Student: One isoleucine on a target helix is ringed by side chains from the starting nanobody. The target is a DUF3848 domain-containing protein from Agathobacter rectalis, possibly just one domain of it.

The target sequence is: MDENVIEIKKQVRKVIELLEQRIILEPNRPILKTLYDRYMKAEEIISSNEDISKIMISGGCRAYLDAFSDYMNPLLGEMDKAEKMLSNLKK

The starting nanobody is: QVQLQESGGGLVQAGGSLRLSCAASGNISNIRIYGWYRQAPGKEREFVAGIYRGTTLYADSVKGRFTISRDNAKNTVYLQMNSLKPEDTAVYYCAAFDRKDQDFYWGQGTQVTVSS

What holds them together?

Tutor: The structures are models, and whether binding rises or falls is computed, with no measurement to confirm it. Numbering runs sequentially along each chain, without an antibody scheme. Your isoleucine is the target's I24. The binder's I33, F47 and Y52 lie against it, and binder Y37 hydrogen-bonds to its backbone. The binder's CDR3 loop covers target I23, P27, K33, Y36, D37 and M40. Each step makes one substitution in the current lead, the best design so far.

Student: What does L57→M do in the binder's CDR2?

Tutor: Computed binding goes up, and this becomes the current lead. Leucine rests against target Q21, whereas methionine reaches target I24 and L25. Its longer, flexible side chain probably suits that hydrophobic patch. The gain comes even though binder R99 loses touch with target M40 and binder Q102 loses its hydrogen bond to target D37.

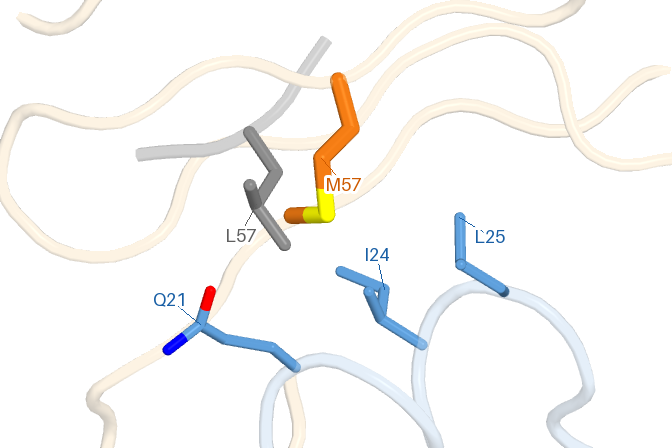
L57→M near target Q21, I24 and L25, with the old side chain gray, the new one orange and the target's residues blue. In every panel, a dashed line is a polar contact in that particular model; only those that persist from model to model count as bonds in the text.

Student: And D103→P, in CDR3?

Tutor: That is predicted to impair binding severely, so the aspartate stays. It forms a salt bridge with target K33, while proline makes no lasting contact. Losing the charge pair is a likely cause, and proline may also strain the loop. Binder R99 regains target M40, to little avail.

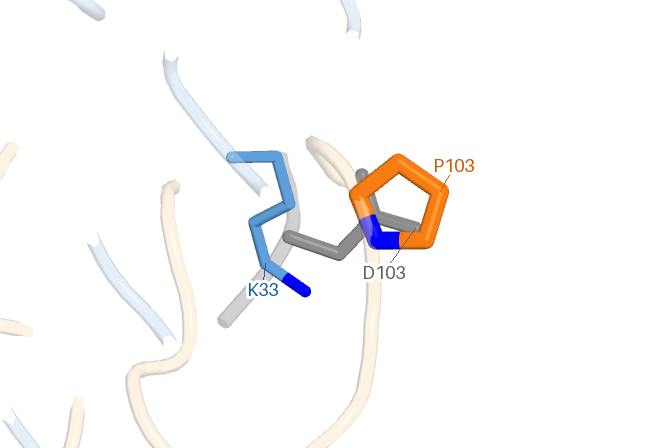
D103→P beside target K33.

Student: What about its neighbor, F104→W?

Tutor: It is predicted to be harmless, but no real advance, and the lead keeps phenylalanine. Both rings lie against target I23, I24 and P27. Tryptophan adds a hydrogen bond to the P27 backbone, and binder R99 makes one to target Y36. Such bonds may do little more than replace bonds to water.

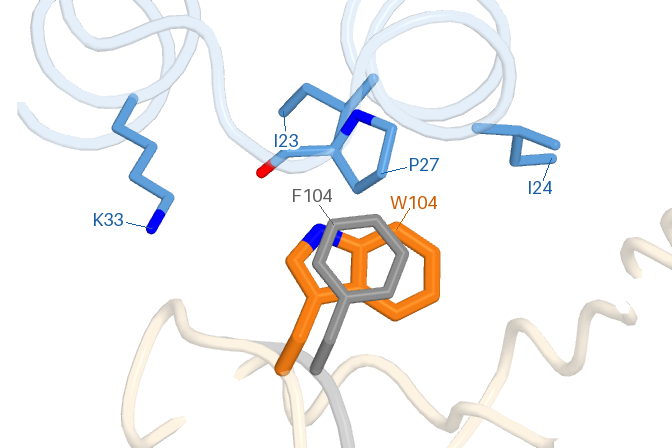
F104→W with target I23, I24, P27 and K33.

Student: How does F97→P fare, earlier in CDR3?

Tutor: Computed binding drops sharply, and the substitution is discarded. Phenylalanine nestles against target I23 and Y36. With proline, the model finds no reliable placement for the binder, so there are no new contacts to interpret. The ring may be an anchor, though proline could also distort the backbone.

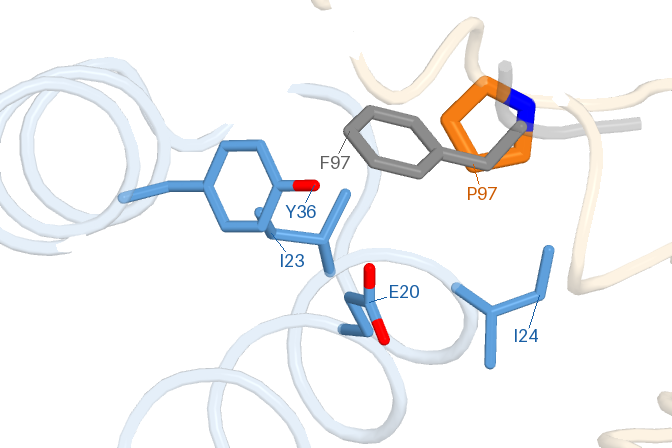
F97→P with target E20, I23, I24 and Y36.

Student: What happens with R99→I in the same loop?

Tutor: It is predicted to diminish binding greatly, so arginine remains. In the current lead, arginine lies along target E20 and forms a salt bridge with it. Isoleucine, short and uncharged, only grazes target E20 and Y36. Binder R53 also ends up near target R13, a like charge, and new contacts from binder M57 and F104 don't make up the loss.

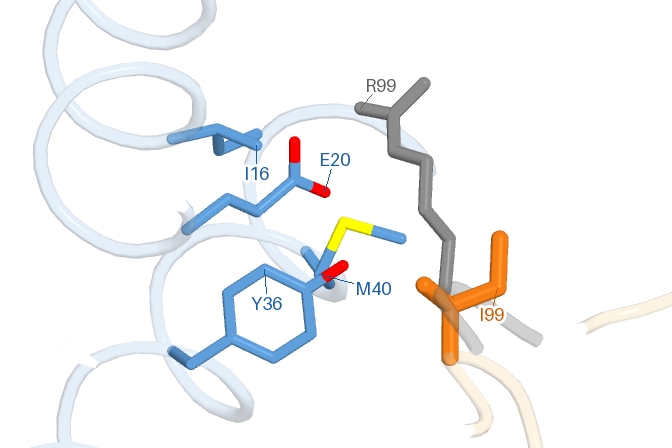
R99→I with target I16, E20, Y36 and M40.

Student: Back at binder position 104, what does F104→I do?

Tutor: The prediction is that it is very harmful, and it isn't kept. Isoleucine still meets target I23 and P27 but no longer reaches I24. Hydrogen bonds from binder R99 to target Y36 and from binder Q102 to target D37 don't rescue it. Since tryptophan is tolerated, a broad aromatic face seems to be what counts.

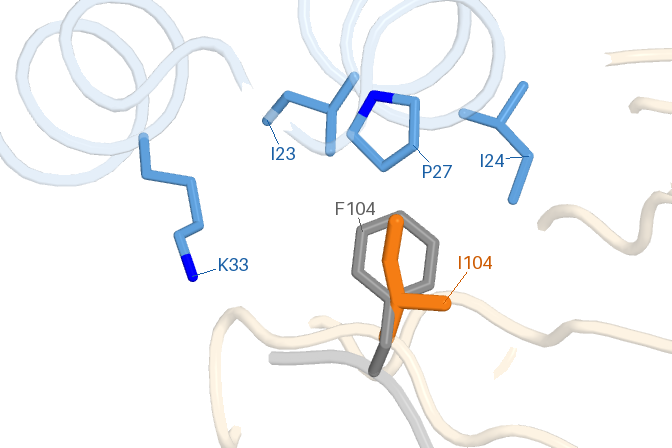
F104→I with target I23, I24, P27 and K33.

Student: And R99→Y?

Tutor: Computed binding falls steeply, leaving the lead unchanged. Tyrosine leans on target Y36 but gives up the salt bridge to target E20, and binder M57 slips off target I24. Both replacements for this arginine remove its positive charge, which suggests that hydrophobic bulk can't stand in for the charge pair.

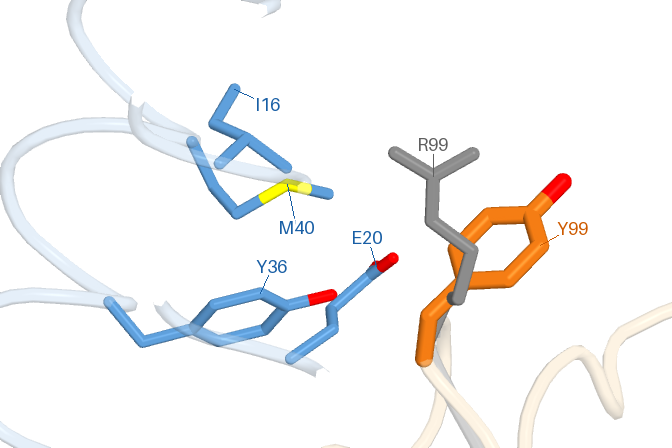
R99→Y with target I16, E20, Y36 and M40.

Student: CDR2 has an arginine too. What comes of R53→Y?

Tutor: Computed binding is about level, and the lead keeps R53. Although this arginine pairs with target E20 in the starting model, in the current lead it merely brushes target E17. Tyrosine has no steady partner either, so there seems to be little to lose or gain.

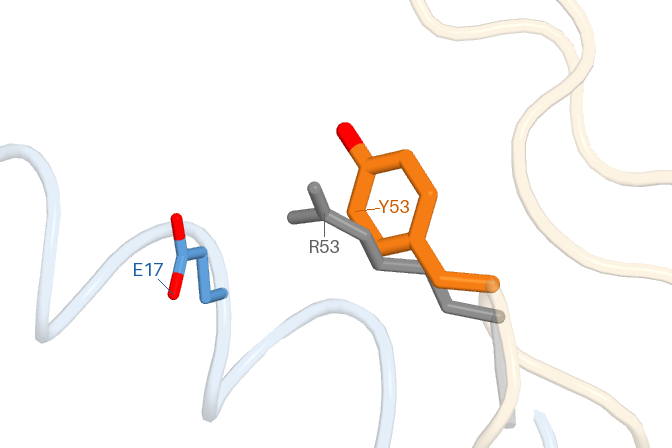
R53→Y beside target E17.

Student: How about Q102→F, in CDR3?

Tutor: A large drop in binding is predicted, so it is set aside. Glutamine sits against target Y36 and D37, and phenylalanine keeps both while adding target M40. The contacts don't explain the drop. Perhaps the rigid ring fits awkwardly here.

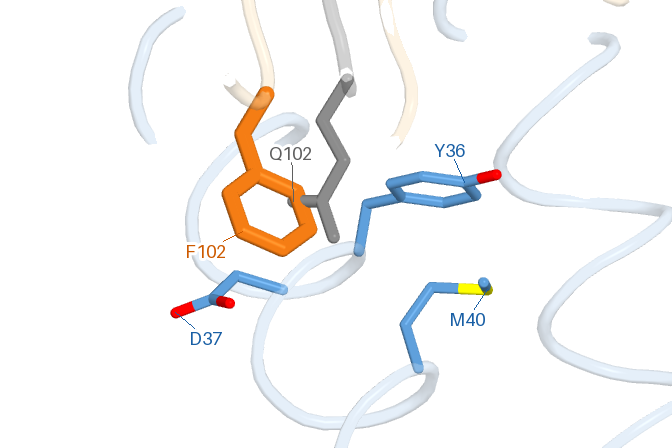
Q102→F with target Y36, D37 and M40.

Student: And Q102→I at the same position?

Tutor: This is predicted to improve binding, and it joins M57 in the current lead. Isoleucine holds glutamine's contacts with target Y36 and D37 and extends to target K33. A compact, branched side chain may fit against the lysine's carbon stem in a way the ring doesn't. Binder R99 also gains a hydrogen bond to target Y36, but that appears with F104→W and F104→I too, so it is unlikely to be the whole explanation.

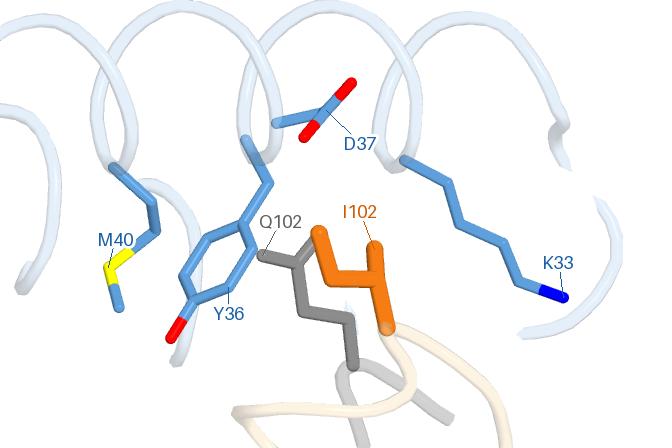
Q102→I with target K33, Y36, D37 and M40.

Student: What does D103→Y do in this lead?

Tutor: Computed binding goes down, and aspartate is retained. The salt bridge to target K33 disappears, and tyrosine finds nothing stable to touch in exchange. As with proline, the missing negative charge is the simplest explanation.

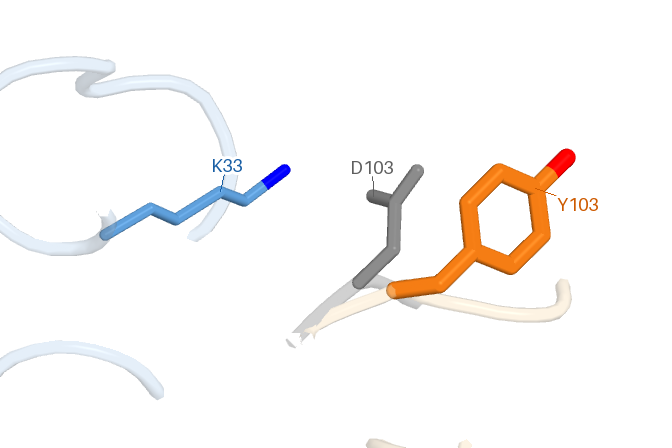
D103→Y beside target K33.

Student: What of F104→I, now with I102 in place?

Tutor: It is predicted to impair binding again, though less drastically, and phenylalanine stays. Here the ring touches target I23, P27 and K33, and isoleucine keeps only I23 and P27. The surroundings shift as well: binder F47 and M57 leave target I24 and binder R53 loses a salt bridge to target E17, while binder I33, Y37 and Y52 pick up contacts. In both backgrounds, the smaller side chain covers less of the target.

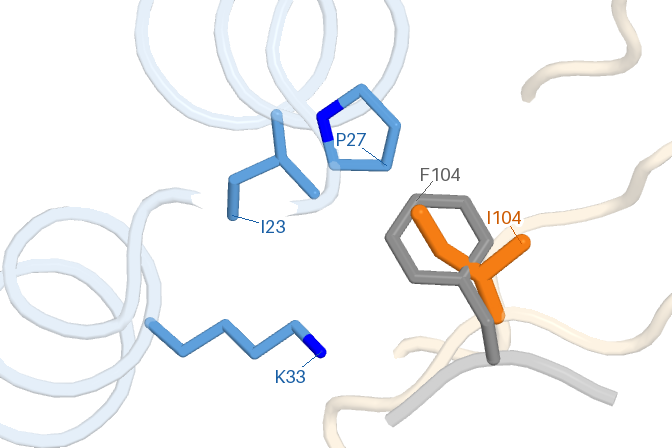
F104→I with target I23, P27 and K33.

Student: What is the result of D103→G?

Tutor: Predicted binding is much weaker, so the lead stands. Glycine has no side chain to pair with target K33 and makes no steady contact. It may also loosen the loop, which could be why it costs more than tyrosine.

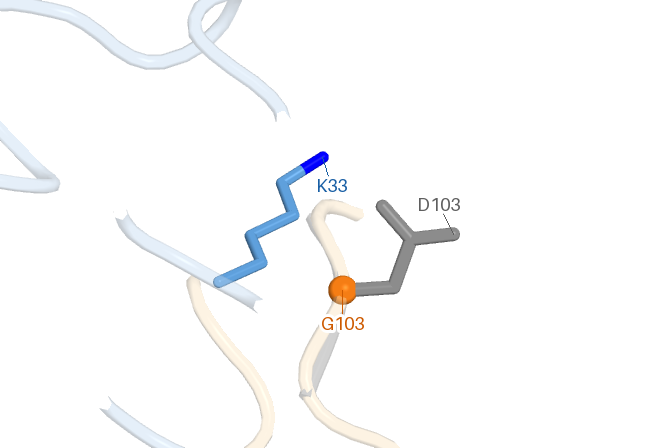
D103→G beside target K33.

Student: And F97→L?

Tutor: It is predicted to be very harmful and isn't carried forward. Leucine is hydrophobic and lacks proline's backbone constraints, yet once more the binder has no trustworthy position on the target. That points to the size or flat shape of the phenylalanine ring against target I23 and Y36.

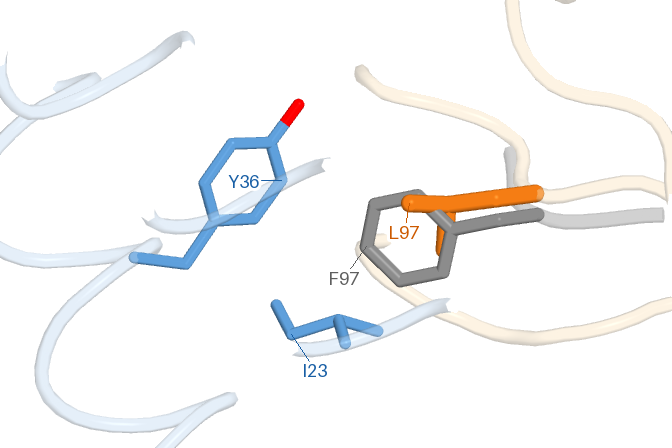
F97→L with target I23 and Y36.

Student: Where does D103→W leave things?

Tutor: With lower computed binding, so the aspartate remains. Tryptophan loses the salt bridge to target K33 and settles on nothing else. Proline, tyrosine, glycine and tryptophan differ widely in shape, but all lack the charge and all fare worse, which makes the charge the likely common thread.

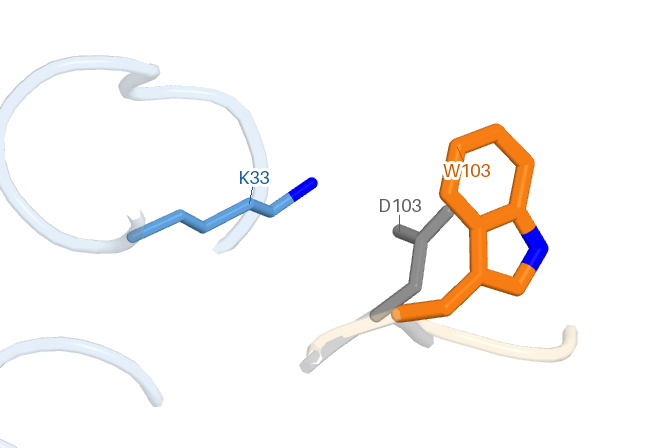
D103→W beside target K33.

Student: Turning to the binder's CDR1, what does I33→V do?

Tutor: It is predicted to boost binding greatly, and the current lead now carries V33, M57 and I102. Isoleucine touches target E20 and I24, while valine, one carbon smaller, touches only I24. Meanwhile binder Y52 gains target E17 and binder F104 gains target I24. The trim may let the surfaces settle together, or free the charged E20 from a hydrophobic neighbor, though the contacts alone don't account for so large a gain.

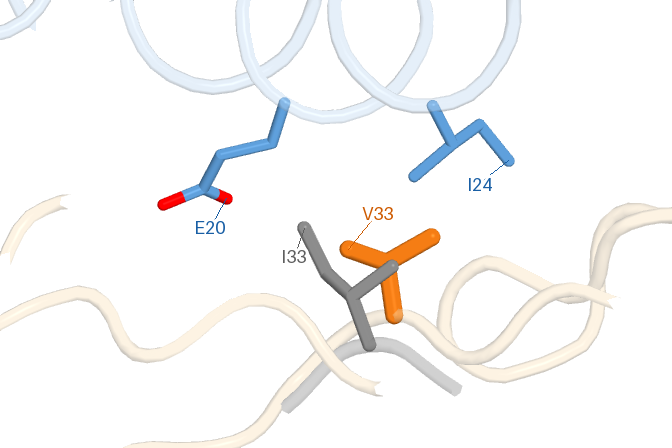
I33→V with target E20 and I24.

Student: What about F97→Q?

Tutor: Computed binding plunges, and the lead keeps F97. Polar glutamine replaces the ring that rests on target I23 and Y36, and no dependable model of the complex emerges. Proline and leucine end the same way, so the aromatic ring probably helps seat the whole binder.

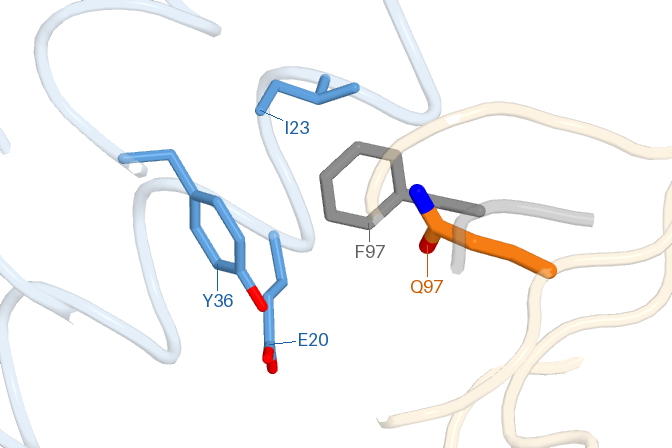
F97→Q with target E20, I23 and Y36.

Student: How does G50→N turn out, in CDR2?

Tutor: It is predicted to diminish binding sharply, so glycine stays. Glycine hardly reaches target I24, whereas asparagine presses against it. Binder F47 and M57 both lose I24, with M57 picking up target L25. The added polar side chain seems to crowd out better hydrophobic partners, so glycine's value may be the room it leaves.

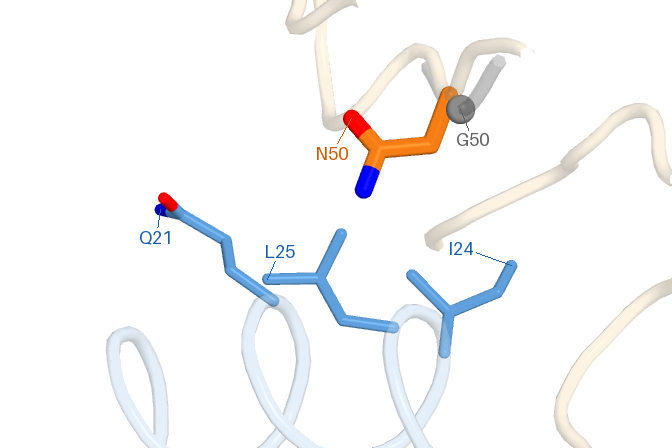
G50→N with target Q21, I24 and L25.

Student: And T55→S, also in CDR2?

Tutor: Predicted binding is essentially unchanged, and threonine is kept. It only skims target Q21, and serine has no persistent contact. A methyl group at the edge of the interface appears to matter little.

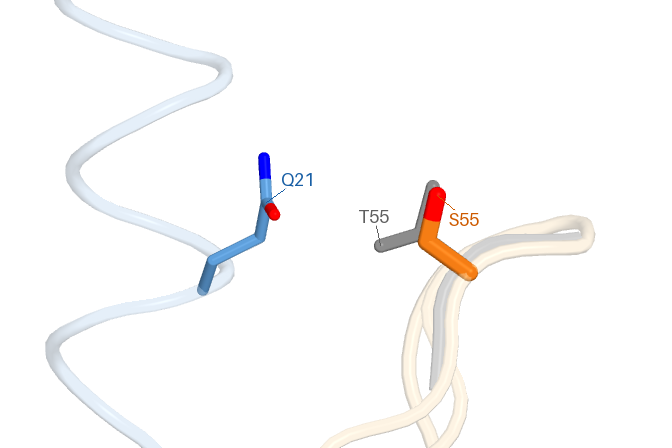
T55→S beside target Q21.

Student: Which design comes out best overall?

Tutor: The one with I33→V, L57→M and Q102→I, whose computed binding is far better than the start's. Its interface is modelled with confidence, though whether it really binds is unknown.

Its sequence is: QVQLQESGGGLVQAGGSLRLSCAASGNISNIRVYGWYRQAPGKEREFVAGIYRGTTMYADSVKGRFTISRDNAKNTVYLQMNSLKPEDTAVYYCAAFDRKDIDFYWGQGTQVTVSS

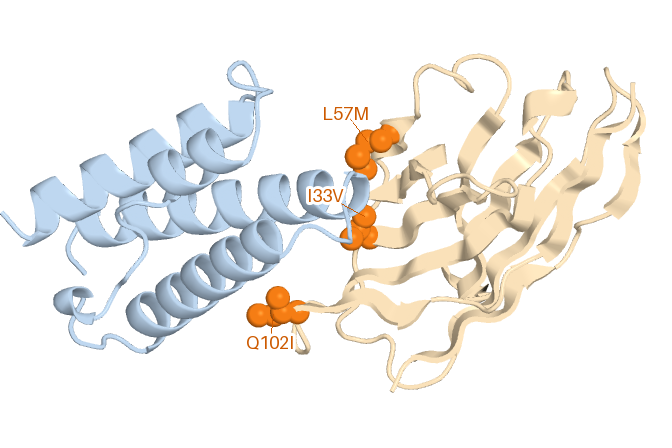
The whole final complex, with the target pale blue, the binder pale orange and the side chains that differ from the start as orange spheres.

Student: So what does this target want from a binder?

Tutor: The predictions favor a close but uncrowded hydrophobic fit around target I23, I24, L25 and P27. Small V33 and flexible M57 in the binder suit I24, with G50 leaving space. The framework contributes too: binder F47 covers target I24 and L25, Y37 hydrogen-bonds to the I24 backbone, and W106 rests on target P27, though no step changes these.

In the binder's CDR3, they favor phenylalanine at 97 against target I23 and Y36, phenylalanine or tryptophan at 104 over target I23 and P27, and a compact hydrophobic residue such as isoleucine at 102. They also favor matching charges, with binder R99 opposite target E20 and binder D103 opposite target K33. In the final model, binder R32 and Y52 engage E20 as well, while binder positions 53 and 55 look tolerant.

What the predictions argue against is removing the charge at binder 99 or 103, giving up the ring at 97 or 104, placing phenylalanine at 102, or filling the space at 50 with asparagine.